Designing a minibinder against flavin reductase

The target is flavin reductase from Xanthobacteraceae: MKRQSAAKIDTPFDPLALRRVLGRFATGVAVVTAEGGEAGMVGMTMSSFNSVSLDPPLVLFSVARSALSLPVLRGAQGYGISILGHHQEHVSNRFARPLEDKWSGVEVRRGESQVPLIEGALAHLECAPYACHEGGDHEVFIARVLRFSAADGGDPLIFFGGRYRALASGEAGHGQPSHASQGQRP

The starting minibinder is: MSISLEELLKEIFEEFEIDNEQLRAAIRILILIAAHNPDKFDKFYEELYKELEKLRETKDIIKFLYGSWAIFEKLFPEITEIEFWMMIGNFN

Predicted structure:
Amino acid sequence: MKRQSAAKIDTPFDPLALRRVLGRFATGVAVVTAEGGEAGMVGMTMSSFNSVSLDPPLVLFSVARSALSLPVLRGAQGYGISILGHHQEHVSNRFARPLEDKWSGVEVRRGESQVPLIEGALAHLECAPYACHEGGDHEVFIARVLRFSAADGGDPLIFFGGRYRALASGEAGHGQPSHASQGQRP
Amino acid sequence: MSISLEELLKEIFEEFEIDNEQLRAAIRILILIAAHNPDKFDKFYEELYKELEKLRETKDIIKFLYGSWAIFEKLFPEITEIEFWMMIGNFN
């Protein structure tokens, strides 16, 4: 089996073309973590974090079926969620990549539920499992928020067009209070 | 004559004795992308086959995944490294 002709396709779209379109939806970046007991801590970077509900307090994230952490997440009694700041691109890269040791040199604290929380993040959530659903080549996790906190300030790490981005900074450009121009600008 | 995606995956999984669920899912996504880009498929598959041979000898899944990224980097230059890893998931 050294060479094959092009495989017969039974799906309607090129996955790369679809991802390019989906990438127009800018997101933050989060690291989802769990305690794996004897297996140790697990963690993975994702851009799929979103809010779901305030009552009950629910969030979601999706995990690729190709993720080795998936079996640990399926069995976890709790999740940590660390919403990354713009200075934490290196943290995002670390938890996105397959590394034998993701945790050495990473500052971590344990939440009340013993989930790992990444120090320096803009916000932390501690969650319990609520539901899990199949989502094609992903699984969708819905989690109940037990506790949360946010840093006093800082800018988010942004994911847009398949690249990290930052919020624009510029004192002349932000906070412009013109009421007339707000409704007329594209 | 072409082979269906499912037939190709079955042949790969049998020949290389791939039983790990997560690794099968990763290989599936990689092949699916290549199949939708037929002008690149032959070169992609030739390089992937070499990486699968290495995986069979070394049993090193992490090296296989980085080898897969190297193939994508050459053939799909518009895909960033972070995009690649987020697409196929986080391997621990």

All structures here are computed, and every effect on binding is a prediction drawn from them, not a measurement.

The first variant changes I to K at position 62, in the binder's fourth helix, and is predicted to be neutral. Isoleucine rests against the target's P98, L99 and E100. Lysine keeps P98, reaches L68 and hydrogen bonds to the L99 backbone, while binder N90 loses its backbone bond to target L68. The trade appears even, and the starting design remains the template, the best design so far, on which each variant is built.

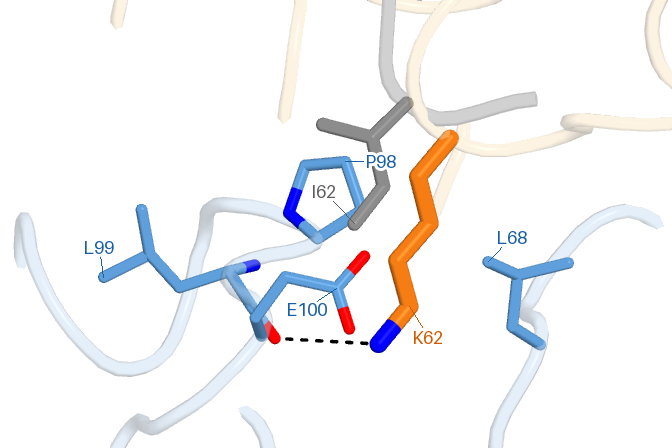
I to K at position 62 beside target L68, P98, L99 and E100, with the old side chain gray, the new one orange and target residues blue. Each close-up shows one of several predicted models, with close polar atoms joined by dashes; some don't hold up in repeat predictions, and the text doesn't count them.

Changing N to V at position 90, in the binder's C-terminal tail, leaves predicted binding about the same. Asparagine hydrogen bonds to target K102 and the backbones of L68 and F95, whereas valine simply lies against S66 and L68. Those bonds seem replaceable, and the template keeps N90.

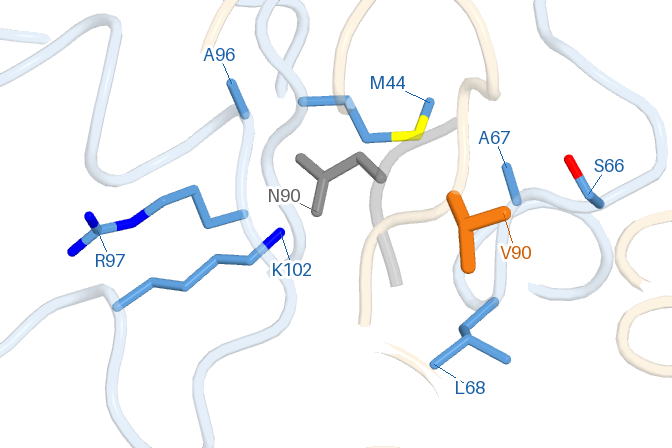
N to V at position 90, with target M44, S66, L68, A96 and K102.

I to L at position 88, near the end of the fifth helix, is predicted to be beneficial. The residue keeps its backbone hydrogen bond to target S66 and adds one to the A67 backbone. Binder I29 and L65 gain contact with target P15 and L68, respectively, although binder N90 loses its bonds to L68 and F95. Leucine, unbranched at the beta carbon, may let the helix end settle better against this target loop. This variant becomes the template.

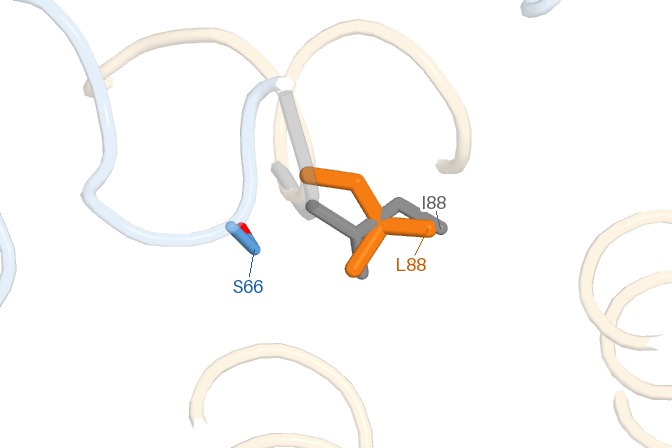
I to L at position 88, next to target S66.

With G to N at position 89, the next residue of that helix, the binder is more likely to bind, by the model. Glycine offers only a backbone hydrogen bond to target A64. Asparagine retains it, touches M44 and bonds to the A96 backbone, so a small polar side chain plausibly uses space that glycine leaves empty. N89 joins L88 in the template.

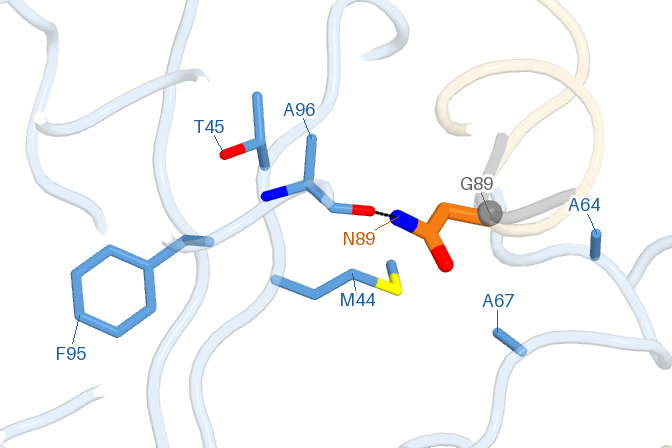
G to N at position 89, among target M44, A64, F95 and A96.

N to G at position 90 is predicted to be neutral. The tail sits differently in the current template, where N90 touches target M46 and hydrogen bonds to T45 and S47. Glycine instead makes a backbone bond to S48, and binder M86 loses contact with target T45, M46 and S47. Greater backbone freedom may offset these losses. The change is not kept.

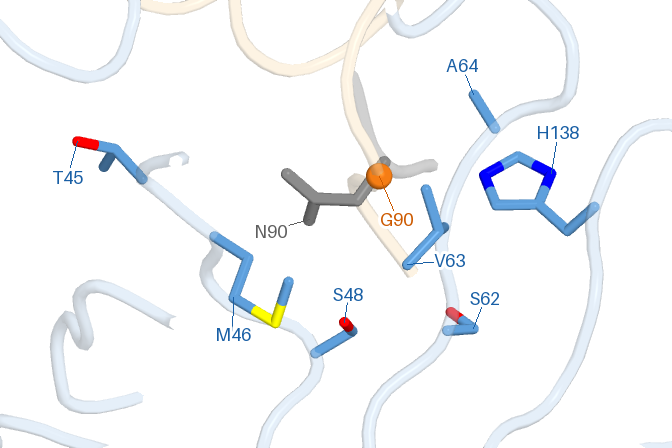
N to G at position 90, near target T45, M46, S48 and H138.

In the third helix, Y to W at position 45 makes little difference to modelled binding. Tyrosine only grazes target R3, while tryptophan spreads across M1 through Q4 and bonds to the K2 backbone. The target's N-terminus is probably flexible, which could make added contact there worth little. Y45 stays.

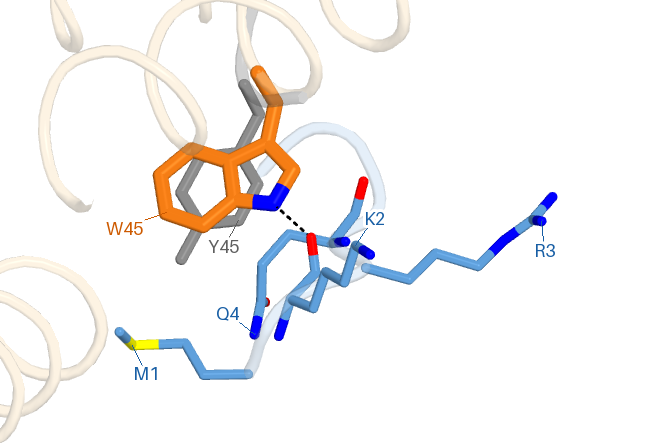
Y to W at position 45, alongside target M1, K2, R3 and Q4.

The next variant combines H to S at position 36 in the second helix, L to I at position 88 and N to G at position 89, and is predicted to diminish binding. Serine keeps histidine's hydrogen bond to target T11 and its contact with D14, but gives up F13 and P15. The reversions remove the bonds to target A67, A64 and A96. Undoing two favorable changes could explain the decline, so the cost of serine itself is unknown. The template is unchanged.

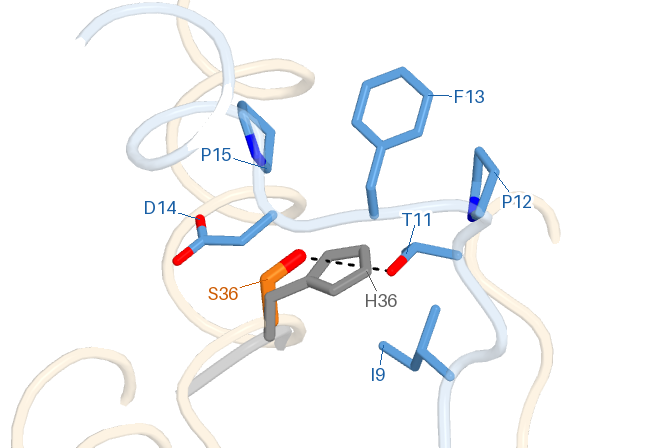
H to S at position 36, facing target T11, F13, D14 and P15.

E to Q at position 46, in the third helix, is predicted to be neutral and is left out. Removing the charge shifts contact from target K2 to M1, again suggesting that this end of the target matters little.

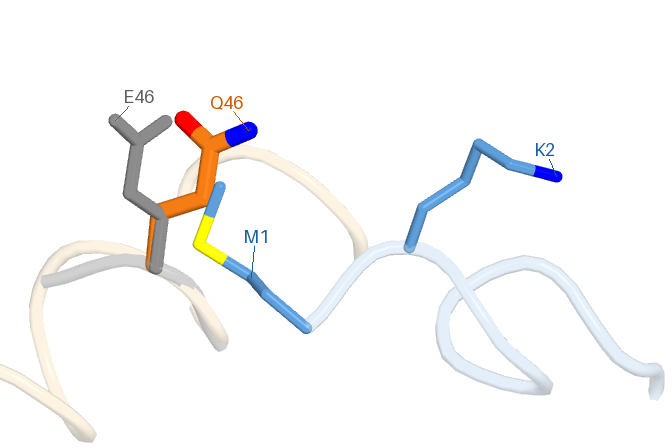
E to Q at position 46, with target M1 and K2.

After I to Y at position 29, in the second helix, the binder is no more or less likely to bind, by the model. Both side chains lean on target P15, and the larger ring finds no further partner. The template retains isoleucine.

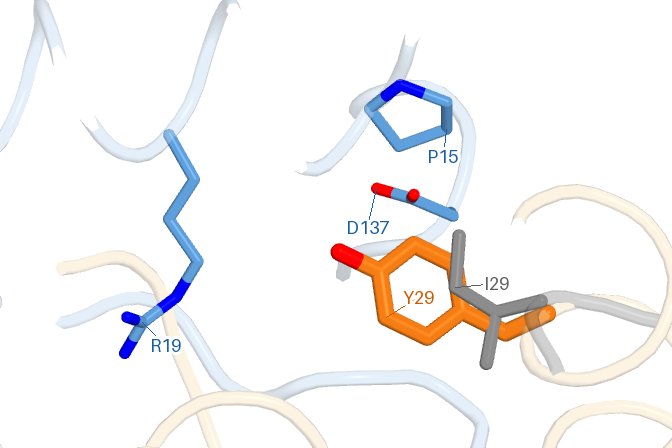
I to Y at position 29, near target P15, R19 and D137.

E to D at position 6, in the first helix, has no clear effect on predicted binding. Glutamate has no lasting target contact, while aspartate sits near the like charge of target D10. Elsewhere, binder E83 gains a salt bridge to target R20 and binder Y45 meets target Q4, perhaps balancing any repulsion. E6 is retained.

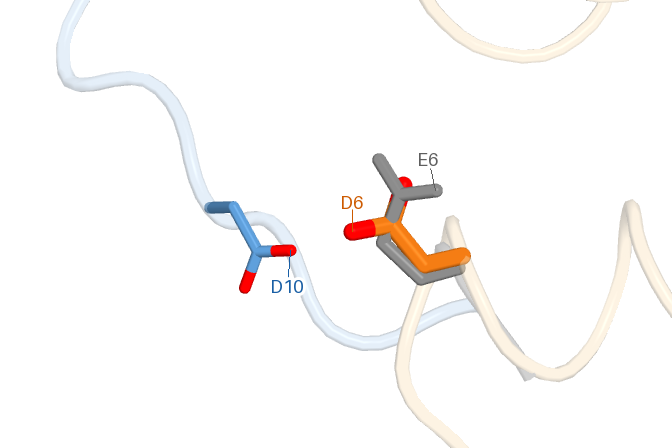
E to D at position 6, with target D10.

W to F at position 85, in the fifth helix, is predicted to be neutral. The smaller ring still covers target R97 and P98 but no longer reaches A96. Binder T80 loses its bond to target G162 and binder I82 trades target F159 for N93, while binder Q22 and H36 gain bonds to the target backbone. Either aromatic residue seems adequate, and W85 stays.

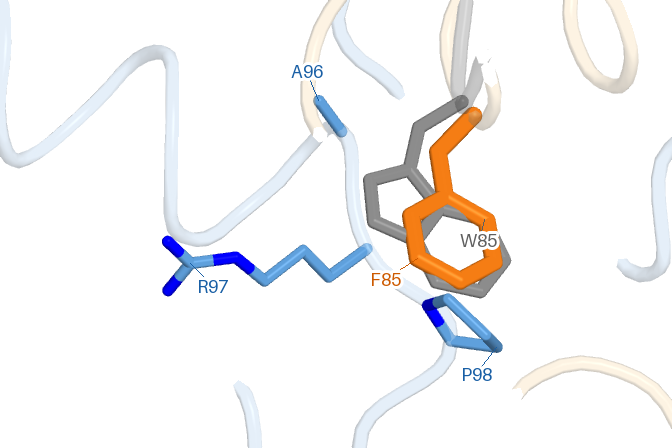
W to F at position 85, against target A96, R97 and P98.

Together, I to V at position 62, N to G at position 89 and N to Q at the terminal position 92 are predicted to be deleterious. Valine holds target P98 but loses E100. Glycine keeps the A64 backbone bond but loses M44 and A96, and glutamine adds a bond to the target's F25 backbone. Loss of N89 is a likely contributor, given its benefit when introduced alone, but the other changes may share responsibility. None is carried forward.

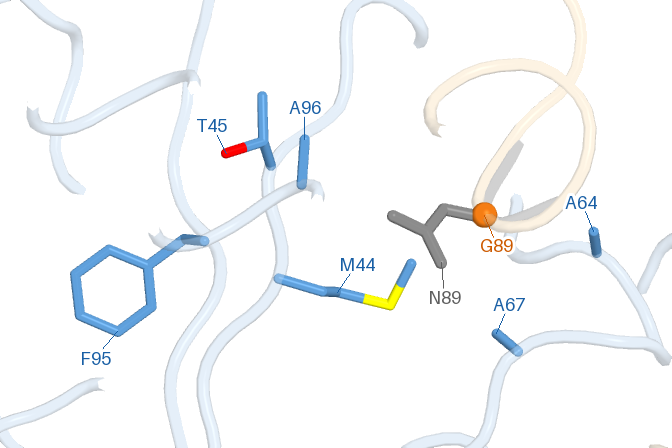
N to G at position 89, among target M44, A64, F95 and A96.

Y to G at position 49, in the third helix, neither boosts nor diminishes predicted binding. The ring's contacts with target M1 and K2 largely disappear, and binder I12 and F16 meet M1 instead. Contacts with this terminus appear easy to exchange. The template keeps Y49.

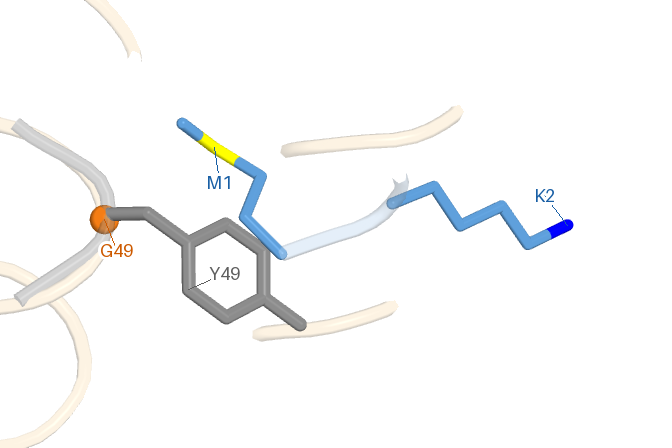
Y to G at position 49, beside target M1 and K2.

E to K at position 78, in the loop before the fifth helix, is predicted to be neutral. Glutamate only brushes target R20 in this template, and lysine has no steady partner, so the charge reversal seems to have little to disrupt. It is not adopted.

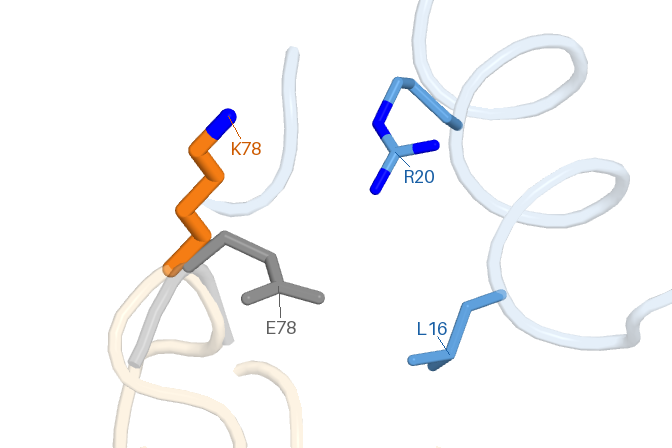
E to K at position 78, near target L16 and R20.

Changing E to M at position 81, early in the fifth helix, makes the binder less likely to bind, by the model. Glutamate forms a salt bridge with target R97, which uncharged methionine hardly reaches, and binder I62 also loses target E100. The missing charge pair is the simplest explanation. E81 stays.

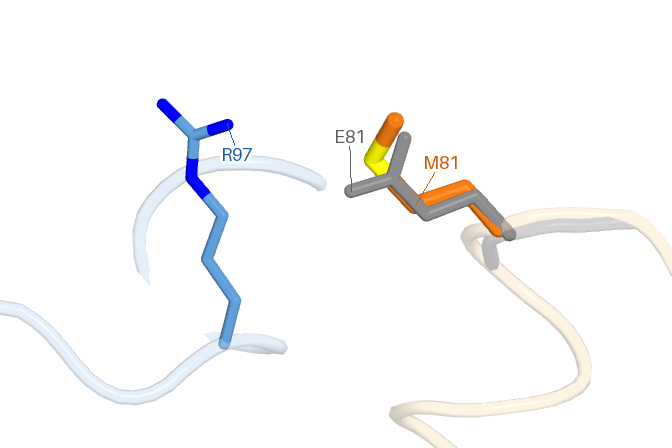
E to M at position 81, opposite target R97.

Combining S to T at position 2, N to G at position 90 and F to G at position 91 is predicted to boost binding. In the binder's N-terminal loop, threonine drops serine's contact with target K8. In the tail, position 90 trades its bonds to target T45 and S47 for a backbone bond to A64. Binder F91 lies against target L22 and H138, whereas G91 hydrogen bonds to the backbones of T45, S47 and S48.

The surroundings also adjust. Binder L88 loses its bond to target A67, and binder N89 exchanges M44 and A64 for a bond to the L68 backbone. Binder N37 and F72 gain target D14 and L16, respectively. Adjacent glycines may let the tail bend and approach the target's main chain closely. G90 alone is predicted to be neutral, but neither other change is tested alone, so the credit belongs to the combination, which becomes the template.

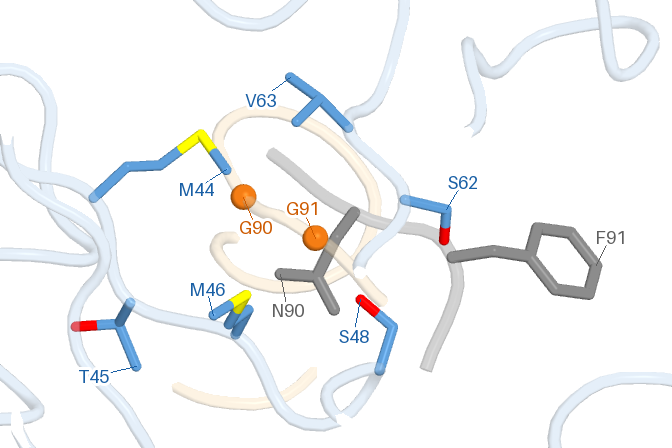
F to G at position 91 and N to G at position 90, with the old binder overlaid on the new pose near target M44, T45, M46 and S48.

This template is the best design overall, and its sequence is: MTISLEELLKEIFEEFEIDNEQLRAAIRILILIAAHNPDKFDKFYEELYKELEKLRETKDIIKFLYGSWAIFEKLFPEITEIEFWMMLNGGN

It differs from the start by T2, L88, N89, G90 and G91. By the model it is far more likely to bind, and its interface is predicted with confidence.

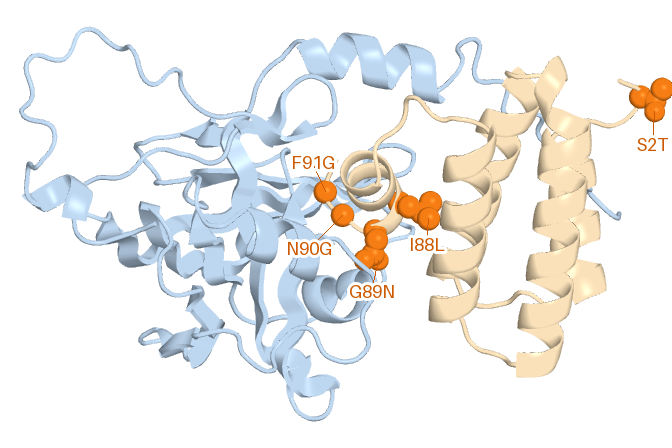
The whole final complex, with the target pale blue, the binder pale orange and side chains that differ from the start as orange spheres.

Against this target, the predictions favor a fifth helix and tail that hydrogen bond to the target's backbone. That means leucine over isoleucine at binder position 88, beside target S66, and asparagine over glycine at 89, reaching L68 and A96. Glycines at 90 and 91, introduced along with T2, fit against target A64 and the T45 to S48 stretch. An acidic residue at 81 is favored near target R97, although that salt bridge is not among the final model's contacts.

The remaining interface is supported mainly by modelled contacts. Nonpolar and aromatic binder residues I62, L65, Y66 and W85 surround target P98, with lysine tolerated at 62 and phenylalanine at 85. Binder I82 and M86 meet target F159, and binder I29, L32, I33, F72 and F76 cover target P15 and L16. Polar H36 and N37 on the binder bond to the target's T11 to D14 loop. Binder E21 pairs with target R65 and R74, and binder E78 with target R20.

The predictions argue against methionine at 81 and against combinations that return position 89 to glycine. They show no reward for a larger ring at 29 or for more contact with the target's N-terminus.